Engineer: The target is a RidA family protein from Streptomyces: MSSDAVRRISSGGPYEDAIGYSRAVRLPNGLVLVSGCTAADGGGPYDQAVAAFGVAFDALAQAGLGPEHVVRTRMYITHARDVDDVGRAHKELFDAVRPAASMIIVSGFVDPGMVVEVEVEAFGPVGEESA

The starting design is an 88-residue minibinder: RRVRPEVLAAIDPDGRPVEPARVRAYLLAADDDDAVLAFIYPSPDGKGERAAQQTVDLRALRFDADGAAVATIDVDGWRIRARLTLLN

This is the structural model for those sequences.
């Protein structure tokens, strides 16, 4: 029986096998860690942030959780001028949830069209009936 | 009162039907009376996505024997029909 083991969640992407990571992992205590997410199709910084969080939320759903369970977010951005747009996306998605949050400026991402990457951590208490 | 939303149909701001899978709905918060839902849907130019929230009055819905109700939700010019299923 492995119900008390770490569960690894895959999105089927080619890089998971290539560099050895999971889309998300769920710990037995109810903690779920989601790998960094980016938007598939570019867009402005607000639009990329929303799409990136959407990818993270789909991963949470596979673990039986949703945005209401998010306790931590990190937003990585490439340009300081984009703080307000990305912050607005975060507020629109999380104002009712209020996770711990960081916004960090980085030098860039592999694809020059990407200006935002996000990661989330979520917690589902033992015994919660979410799925 | 927690609910799981599922989009059944979506009509964009130009009045065009859009595949329901292109519009995602998530529960953000709930109590006995209300659920706050987030919707994530395509940006107008097709690059990235946009989000909006809407509060749904759960008291105005009729839940069937399986704990499900259907709501029509207007948000950011979209018209969305969603099934809300009570959890536990």
């Amino acid at each position: 029986m492995s119900s008390d083991a770490v569960r690894r969640i895959s999105s089927g992407g080619p890089y998971e096998d290539a560099i050895g990571y999971s889309r998300a992992v769920r710990l037995p205590n109810g903690l779920v860690l989601v790998s960094g997410c980016t938007a598939a199709d570019g867009g402005g910084p607000y639009d990329q942030a929303v799409a990136a969080f959407g990818v993270a939320f789909d991963a949470l759903a596979q673990a039986g959780l949703g945005p209401e369970h998010v306790v931590r977010t990190r937003m990585y951005i490439t340009h300081a001028r984009d703080v307000d747009d990305v912050g607005r996306a975060h507020k629109e998605l999380f104002d009712a949830v209020r996770p711990a949050a960081s916004m960090i400026i980085v030098s860039g991402f592999v694809d020059p069209g990407m200006v935002v990457e996000v990661e989330v951590e979520a917690f589902g208490p033992v015994g919660e009936e979410s799925a | 009162r927690r609910v799981r939303p599922e989009v059944l149909a979506a009509i964009d701001p130009d009045g065009r039907p859009v595949e329901p899978a292109r519009v995602r709905a998530y529960l953000l918060a709930a109590d006995d009376d209300d659920a706050v839902l987030a919707f994530i849907y395509p940006s107008p130019d097709g690059k990235g996505e946009r989000a909006a929230q809407q509060t749904v009055d759960l008291r105005a819905l009729r839940f069937d024997a399986d704990g499900a109700a259907v709501a029509t939700i207007d948000v950011d010019g979209w018209r969305i029909r969603a099934r809300l299923t009570l959890l536990n």

Where do they meet?

Analyst: Mainly along the target's helices. All structures and binding changes here are computed predictions, not measurements. On binder strand 2, R24 and Y26 engage target D58, while Y26, L27 and L28 cover target F57, P67 and E68. Binder I40, on strand 3, rests against target V50, F57 and L93. Strand 4 and the preceding loop hydrogen-bond to target G42, Y46, D47 and E92.

Engineer: Does the first trial, D14N+L27P+D32E+I80V, improve or worsen binding?

Analyst: It worsens predicted binding, so the start remains our reference, the best design so far. Only position 27 touches the target, and proline still meets target E68. Proline lacks an amide hydrogen and may distort strand 2, though this trial cannot separate the mutations.

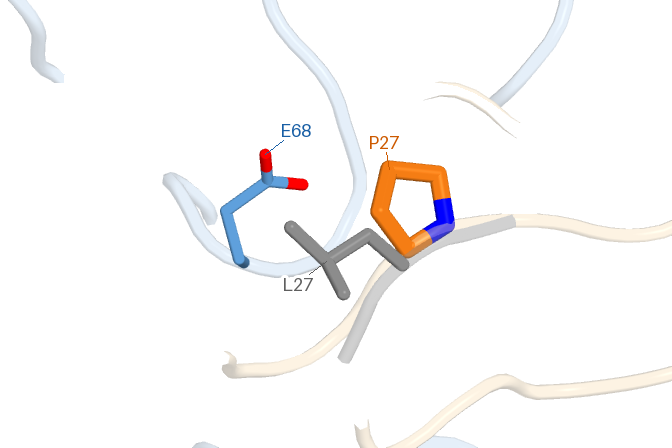
Binder L27P beside target E68, with the old side chain gray, the new one orange and target residues blue. Only one of the repeated predictions is pictured each time, with dashes for its possible hydrogen bonds; the text goes by what most predictions agree on, which may be fewer bonds.

Engineer: With R24I+A51M, is binding increased, decreased or unchanged?

Analyst: Greatly decreased in the prediction, with no reliable bound arrangement. Isoleucine cannot keep R24's salt bridge to target D58, and methionine may crowd target V50 and L93, where alanine fits. Either could be responsible.

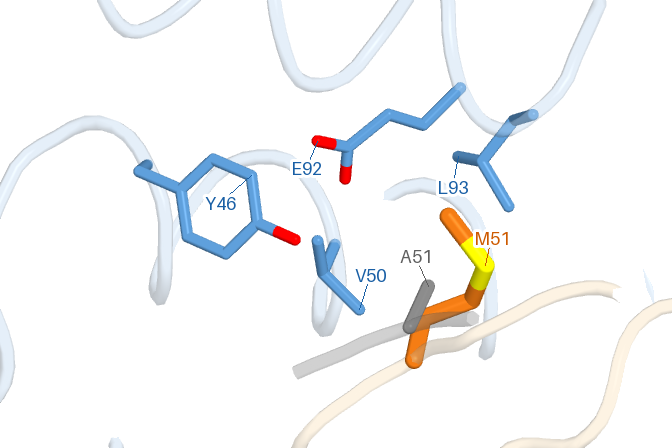
Binder A51M among target Y46, V50, E92 and L93.

Engineer: D34T+K47R+E49F+D76R would impair recognition. True?

Analyst: True, as modelled. Binder position 49 trades its backbone hydrogen bond with target D47 and its contact with target A51 for packing against target D41. Binder S43 also lets go of target D47. A new salt bridge from binder R76 to target E92, among other gains, apparently cannot compensate.

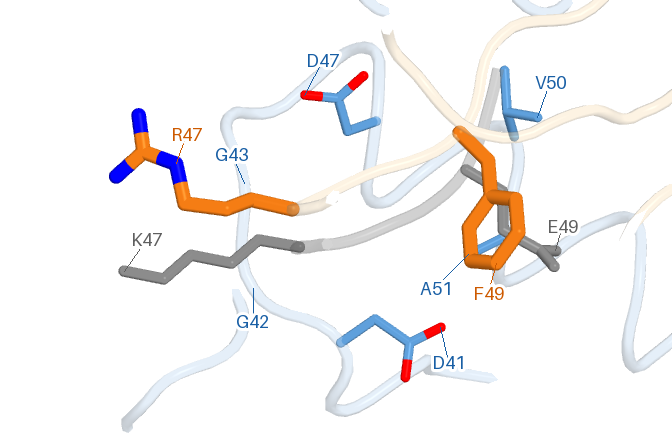
Binder E49F and K47R with target D41, G42, G43, D47, V50 and A51.

Engineer: Judge L27P+K47R: does binding drop?

Analyst: Yes, predicted binding drops. Proline keeps the contact with target E68, and arginine, like lysine, only grazes the target. Binder D45 now lies near target D47, so charge repulsion or a strained strand could contribute.

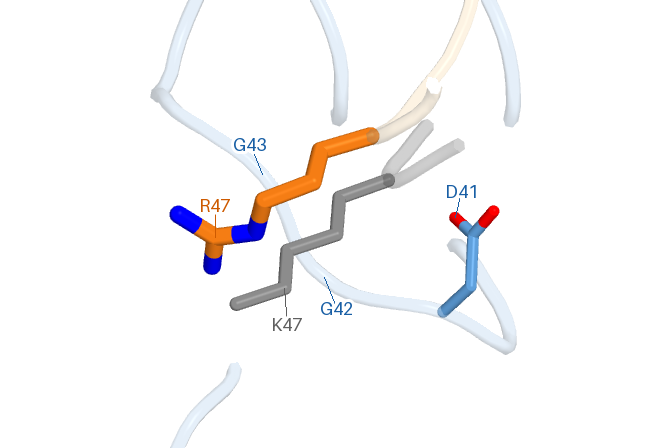
Binder K47R near target D41, G42 and G43.

Engineer: Does A51S improve or worsen binding?

Analyst: It improves predicted binding and becomes the reference. Serine keeps alanine's backbone hydrogen bond to target Y46 and its packing against target V50 and L93, and adds a hydrogen bond to target E92. A small hydroxyl group seems to suit this spot, although binder R2 loses its salt bridge to target E68.

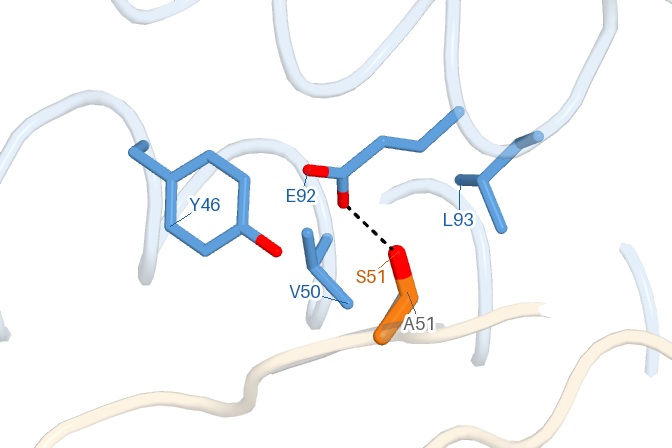
Binder A51S among target Y46, V50, E92 and L93.

Engineer: How would you classify binding with R24Y+L28F?

Analyst: Sharply decreased by prediction, with no dependable placement of the binder. Tyrosine removes the charge paired with target D58, while phenylalanine may be too large for leucine's place against target P67 and L93.

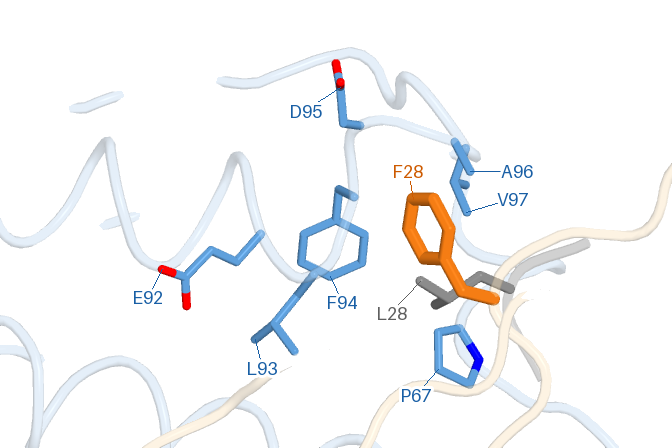
Binder L28F, overlaid on the earlier pose, with target P67, E92, L93, F94, D95, A96 and V97.

Engineer: Is it true that D12S+E19D+D45S+S51A would impair recognition?

Analyst: No, predicted recognition stays about level, and the reference stands. Alanine gives up the hydrogen bond to target E92, while binder S45 brushes target D47. Removing a negative charge near that aspartate might offset the loss. Binder positions 12 and 19 make no lasting contact.

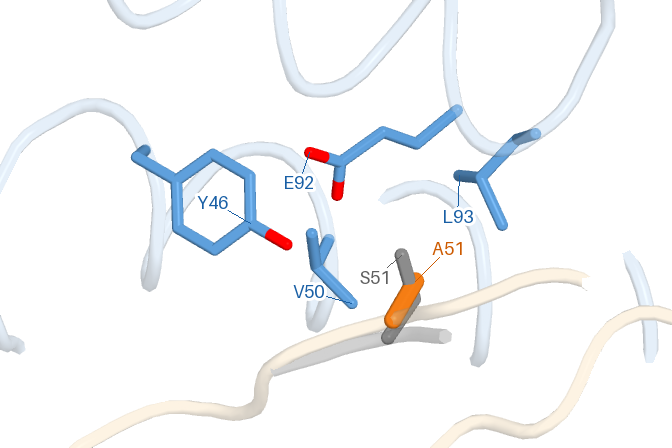
Binder S51A with target Y46, V50, E92 and L93.

Engineer: Does binding drop with L27M+G48N?

Analyst: Yes, computed binding drops steeply. Methionine still lies against target E68. Asparagine meets target D47 but loses glycine's backbone bond to target G42, and binder S43 and E49 lose their hydrogen bonds to target D47. The loop may need a shape that glycine adopts most easily.

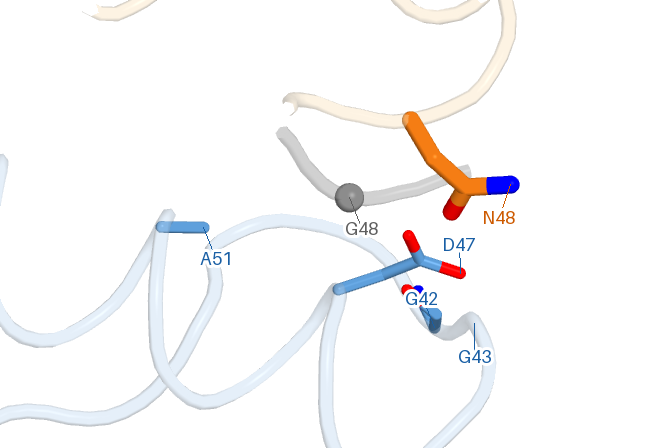
Binder G48N with target G42, G43, D47 and A51.

Engineer: Is binding better or worse with R2H+L27R?

Analyst: Worse, in the prediction. Binder R27 adds a salt bridge to target E68, but histidine loses the one R2 makes with target E129 in the reference, and binder S51 slips off target L93. The new charge pair seems insufficient to cover those losses.

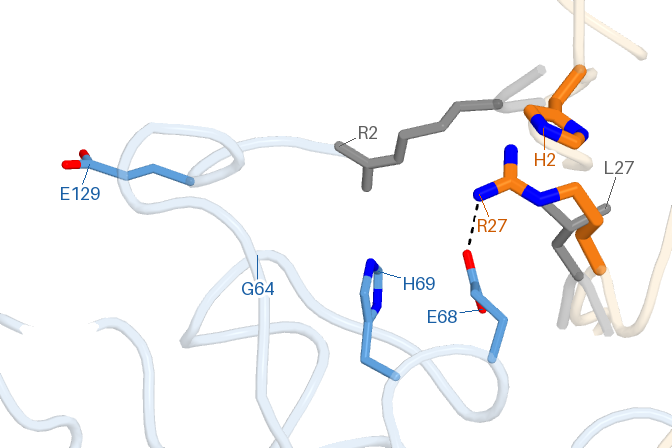
Binder L27R and R2H with target G64, E68, H69 and E129.

Engineer: Classify S51I: is binding increased, decreased or unchanged?

Analyst: Predicted binding is greatly decreased, and no trustworthy complex emerges. Isoleucine cannot make serine's hydrogen bond to target E92. Since alanine is tolerated, the likelier problem is branched bulk against target Y46, V50 and L93.

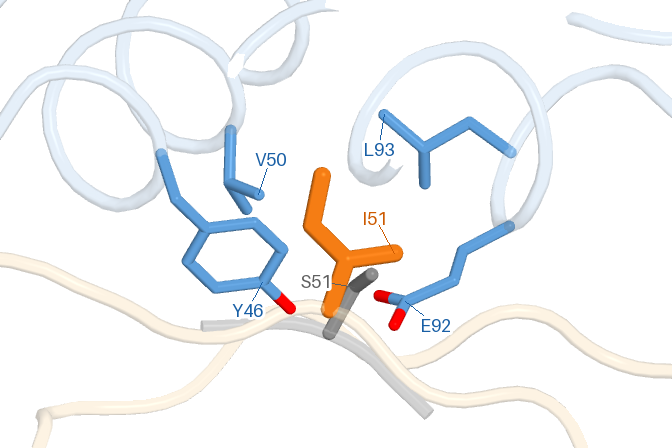
Binder S51I, overlaid on the earlier pose, with target Y46, V50, E92 and L93.

Engineer: V36Y+R62D would impair recognition. True?

Analyst: Not true; predicted recognition improves, and both mutations join the reference. On strand 3, tyrosine reaches target A96, where valine has no stable contact. Binder R2 regains target E68, while binder S51 loses target L93. Position 62 stays out of contact, so tyrosine is the plausible contributor, though it is not tested alone.

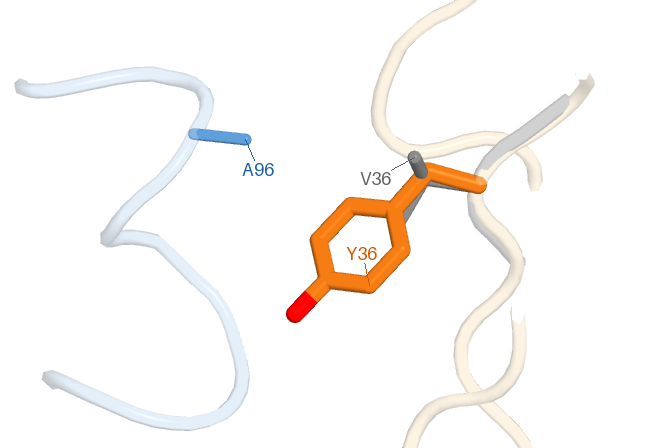
Binder V36Y beside target A96.

Engineer: Judge I80V: does binding drop?

Analyst: No, it is predicted to hold steady, and the reference stays. Neither side chain on strand 6 engages the target, so trimming it probably matters little.

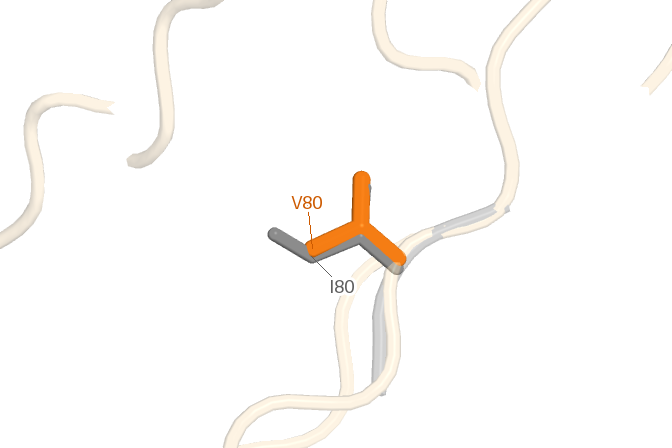
Binder I80V, with no target residue close enough to draw.

Engineer: Does G46Y improve or worsen binding?

Analyst: It worsens modelled binding severely. Glycine skims target D41, whereas tyrosine finds no lasting partner. Binder G48 and E49 also lose their backbone bonds to target G42 and D47, suggesting that the replacement reshapes the loop.

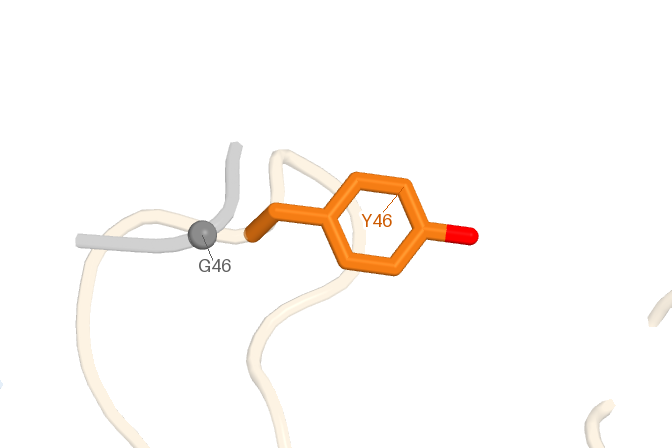
Binder G46Y, with no target residue near enough to show.

Engineer: How would you classify binding with V7T+D12S+E49R+G67D?

Analyst: Increased, as computed, making this the reference. Arginine keeps glutamate's backbone bond to target D47 and its packing against target A51; the other mutations make no regular contact. Binder I40 loses target L93 and binder Q53 loses its hydrogen bond to target E92, so contacts don't explain the gain. Positive charge near acidic target D47 may help.

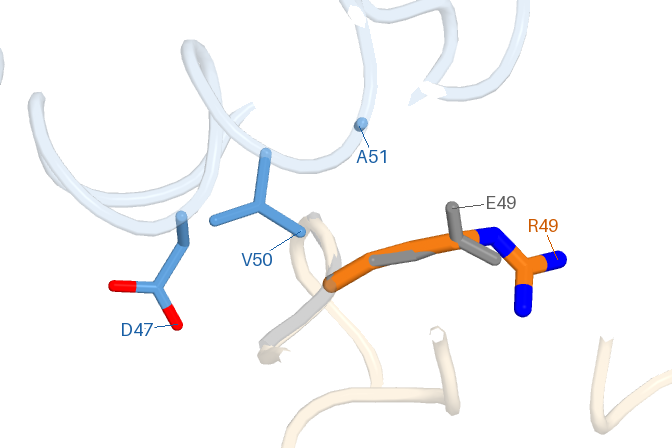
Binder E49R with target D47, V50 and A51.

Engineer: Is it true that R24Q+L27F+L28F+S51A would impair recognition?

Analyst: True; predicted recognition suffers badly, and the binder's position becomes uncertain. The mutations remove the charge facing target D58 and the hydroxyl facing target E92, while adding rings near target P67 and E68. Their effects cannot be separated.

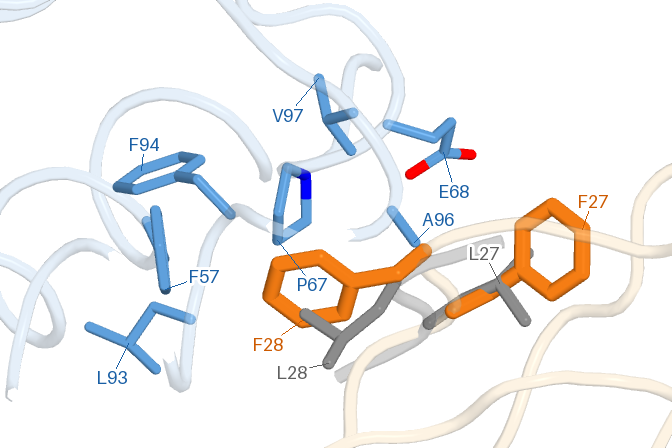
Binder L28F and L27F with target F57, P67, E68, L93, F94, A96 and V97.

Engineer: Does binding drop with A38L?

Analyst: Yes, predicted binding falls a long way. On strand 3, alanine just reaches target L93, while leucine presses against it. Binder Q53 swaps packing against target E92 for a hydrogen bond to its backbone. These contacts don't explain so large a loss, but extra bulk may wedge the surfaces apart.

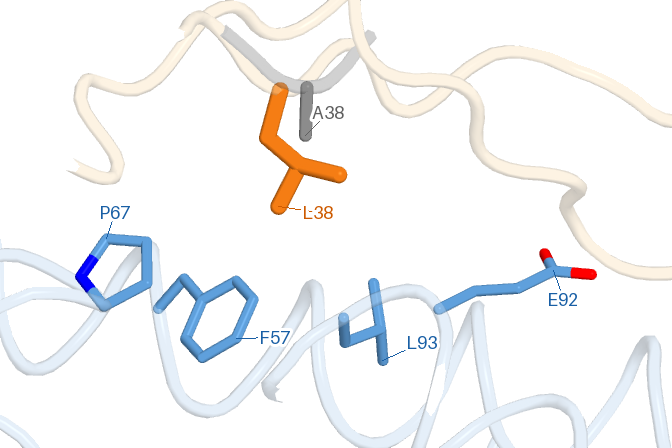
Binder A38L with target F57, P67, E92 and L93.

Engineer: Does L27P alone improve or worsen binding?

Analyst: It greatly worsens predicted binding. Contact with target E68 persists and others appear, including binder I40 against target L93, but binder G48 loses its backbone bond to target G42. Proline may distort strand 2 and shift how the binder sits, which also fits the earlier trials containing it.

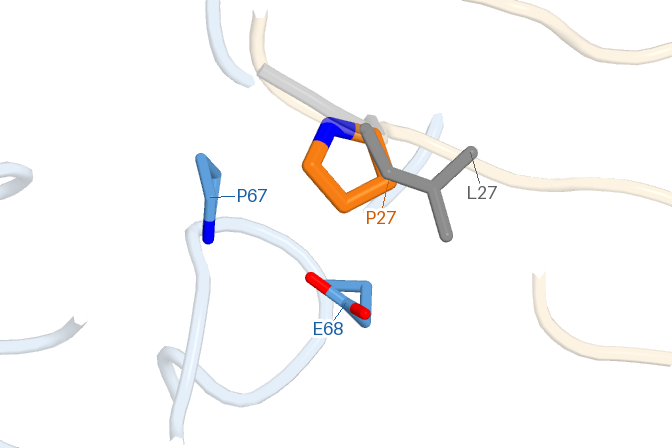
Binder L27P beside target P67 and E68.

Engineer: Which design is best overall?

Analyst: The one carrying V7T+D12S+V36Y+E49R+A51S+R62D+G67D, predicted to bind far better than the start: RRVRPETLAAISPDGRPVEPARVRAYLLAADDDDAYLAFIYPSPDGKGRRSAQQTVDLRALDFDADDAAVATIDVDGWRIRARLTLLN

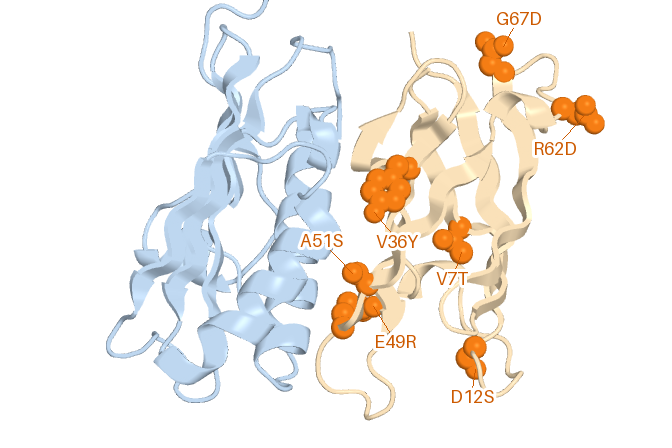
The final complex, with the target pale blue, the binder pale orange and side chains that differ from the start as orange spheres.

Engineer: What does this target want from a binder?

Analyst: The predictions favor a hydrophobic center with polar partners around it. Binder Y26, L28 and I40 cover target V50, F57 and P67, and binder Y36 extends to target A96. Binder arginines 2, 24 and 50 pair with target E68, D58 and D47, respectively. Binder position 51 should be small, preferably serine for its bond to target E92. Glycines at binder 46 and 48 appear to support the backbone bonds to target G42 and D47, and arginine suits binder 49.

They disfavor proline at binder 27, bulk at 38 or 51, and replacing those glycines. Losing binder R24 or placing phenylalanine at 28 also looks risky, although those mutations appear only in combinations.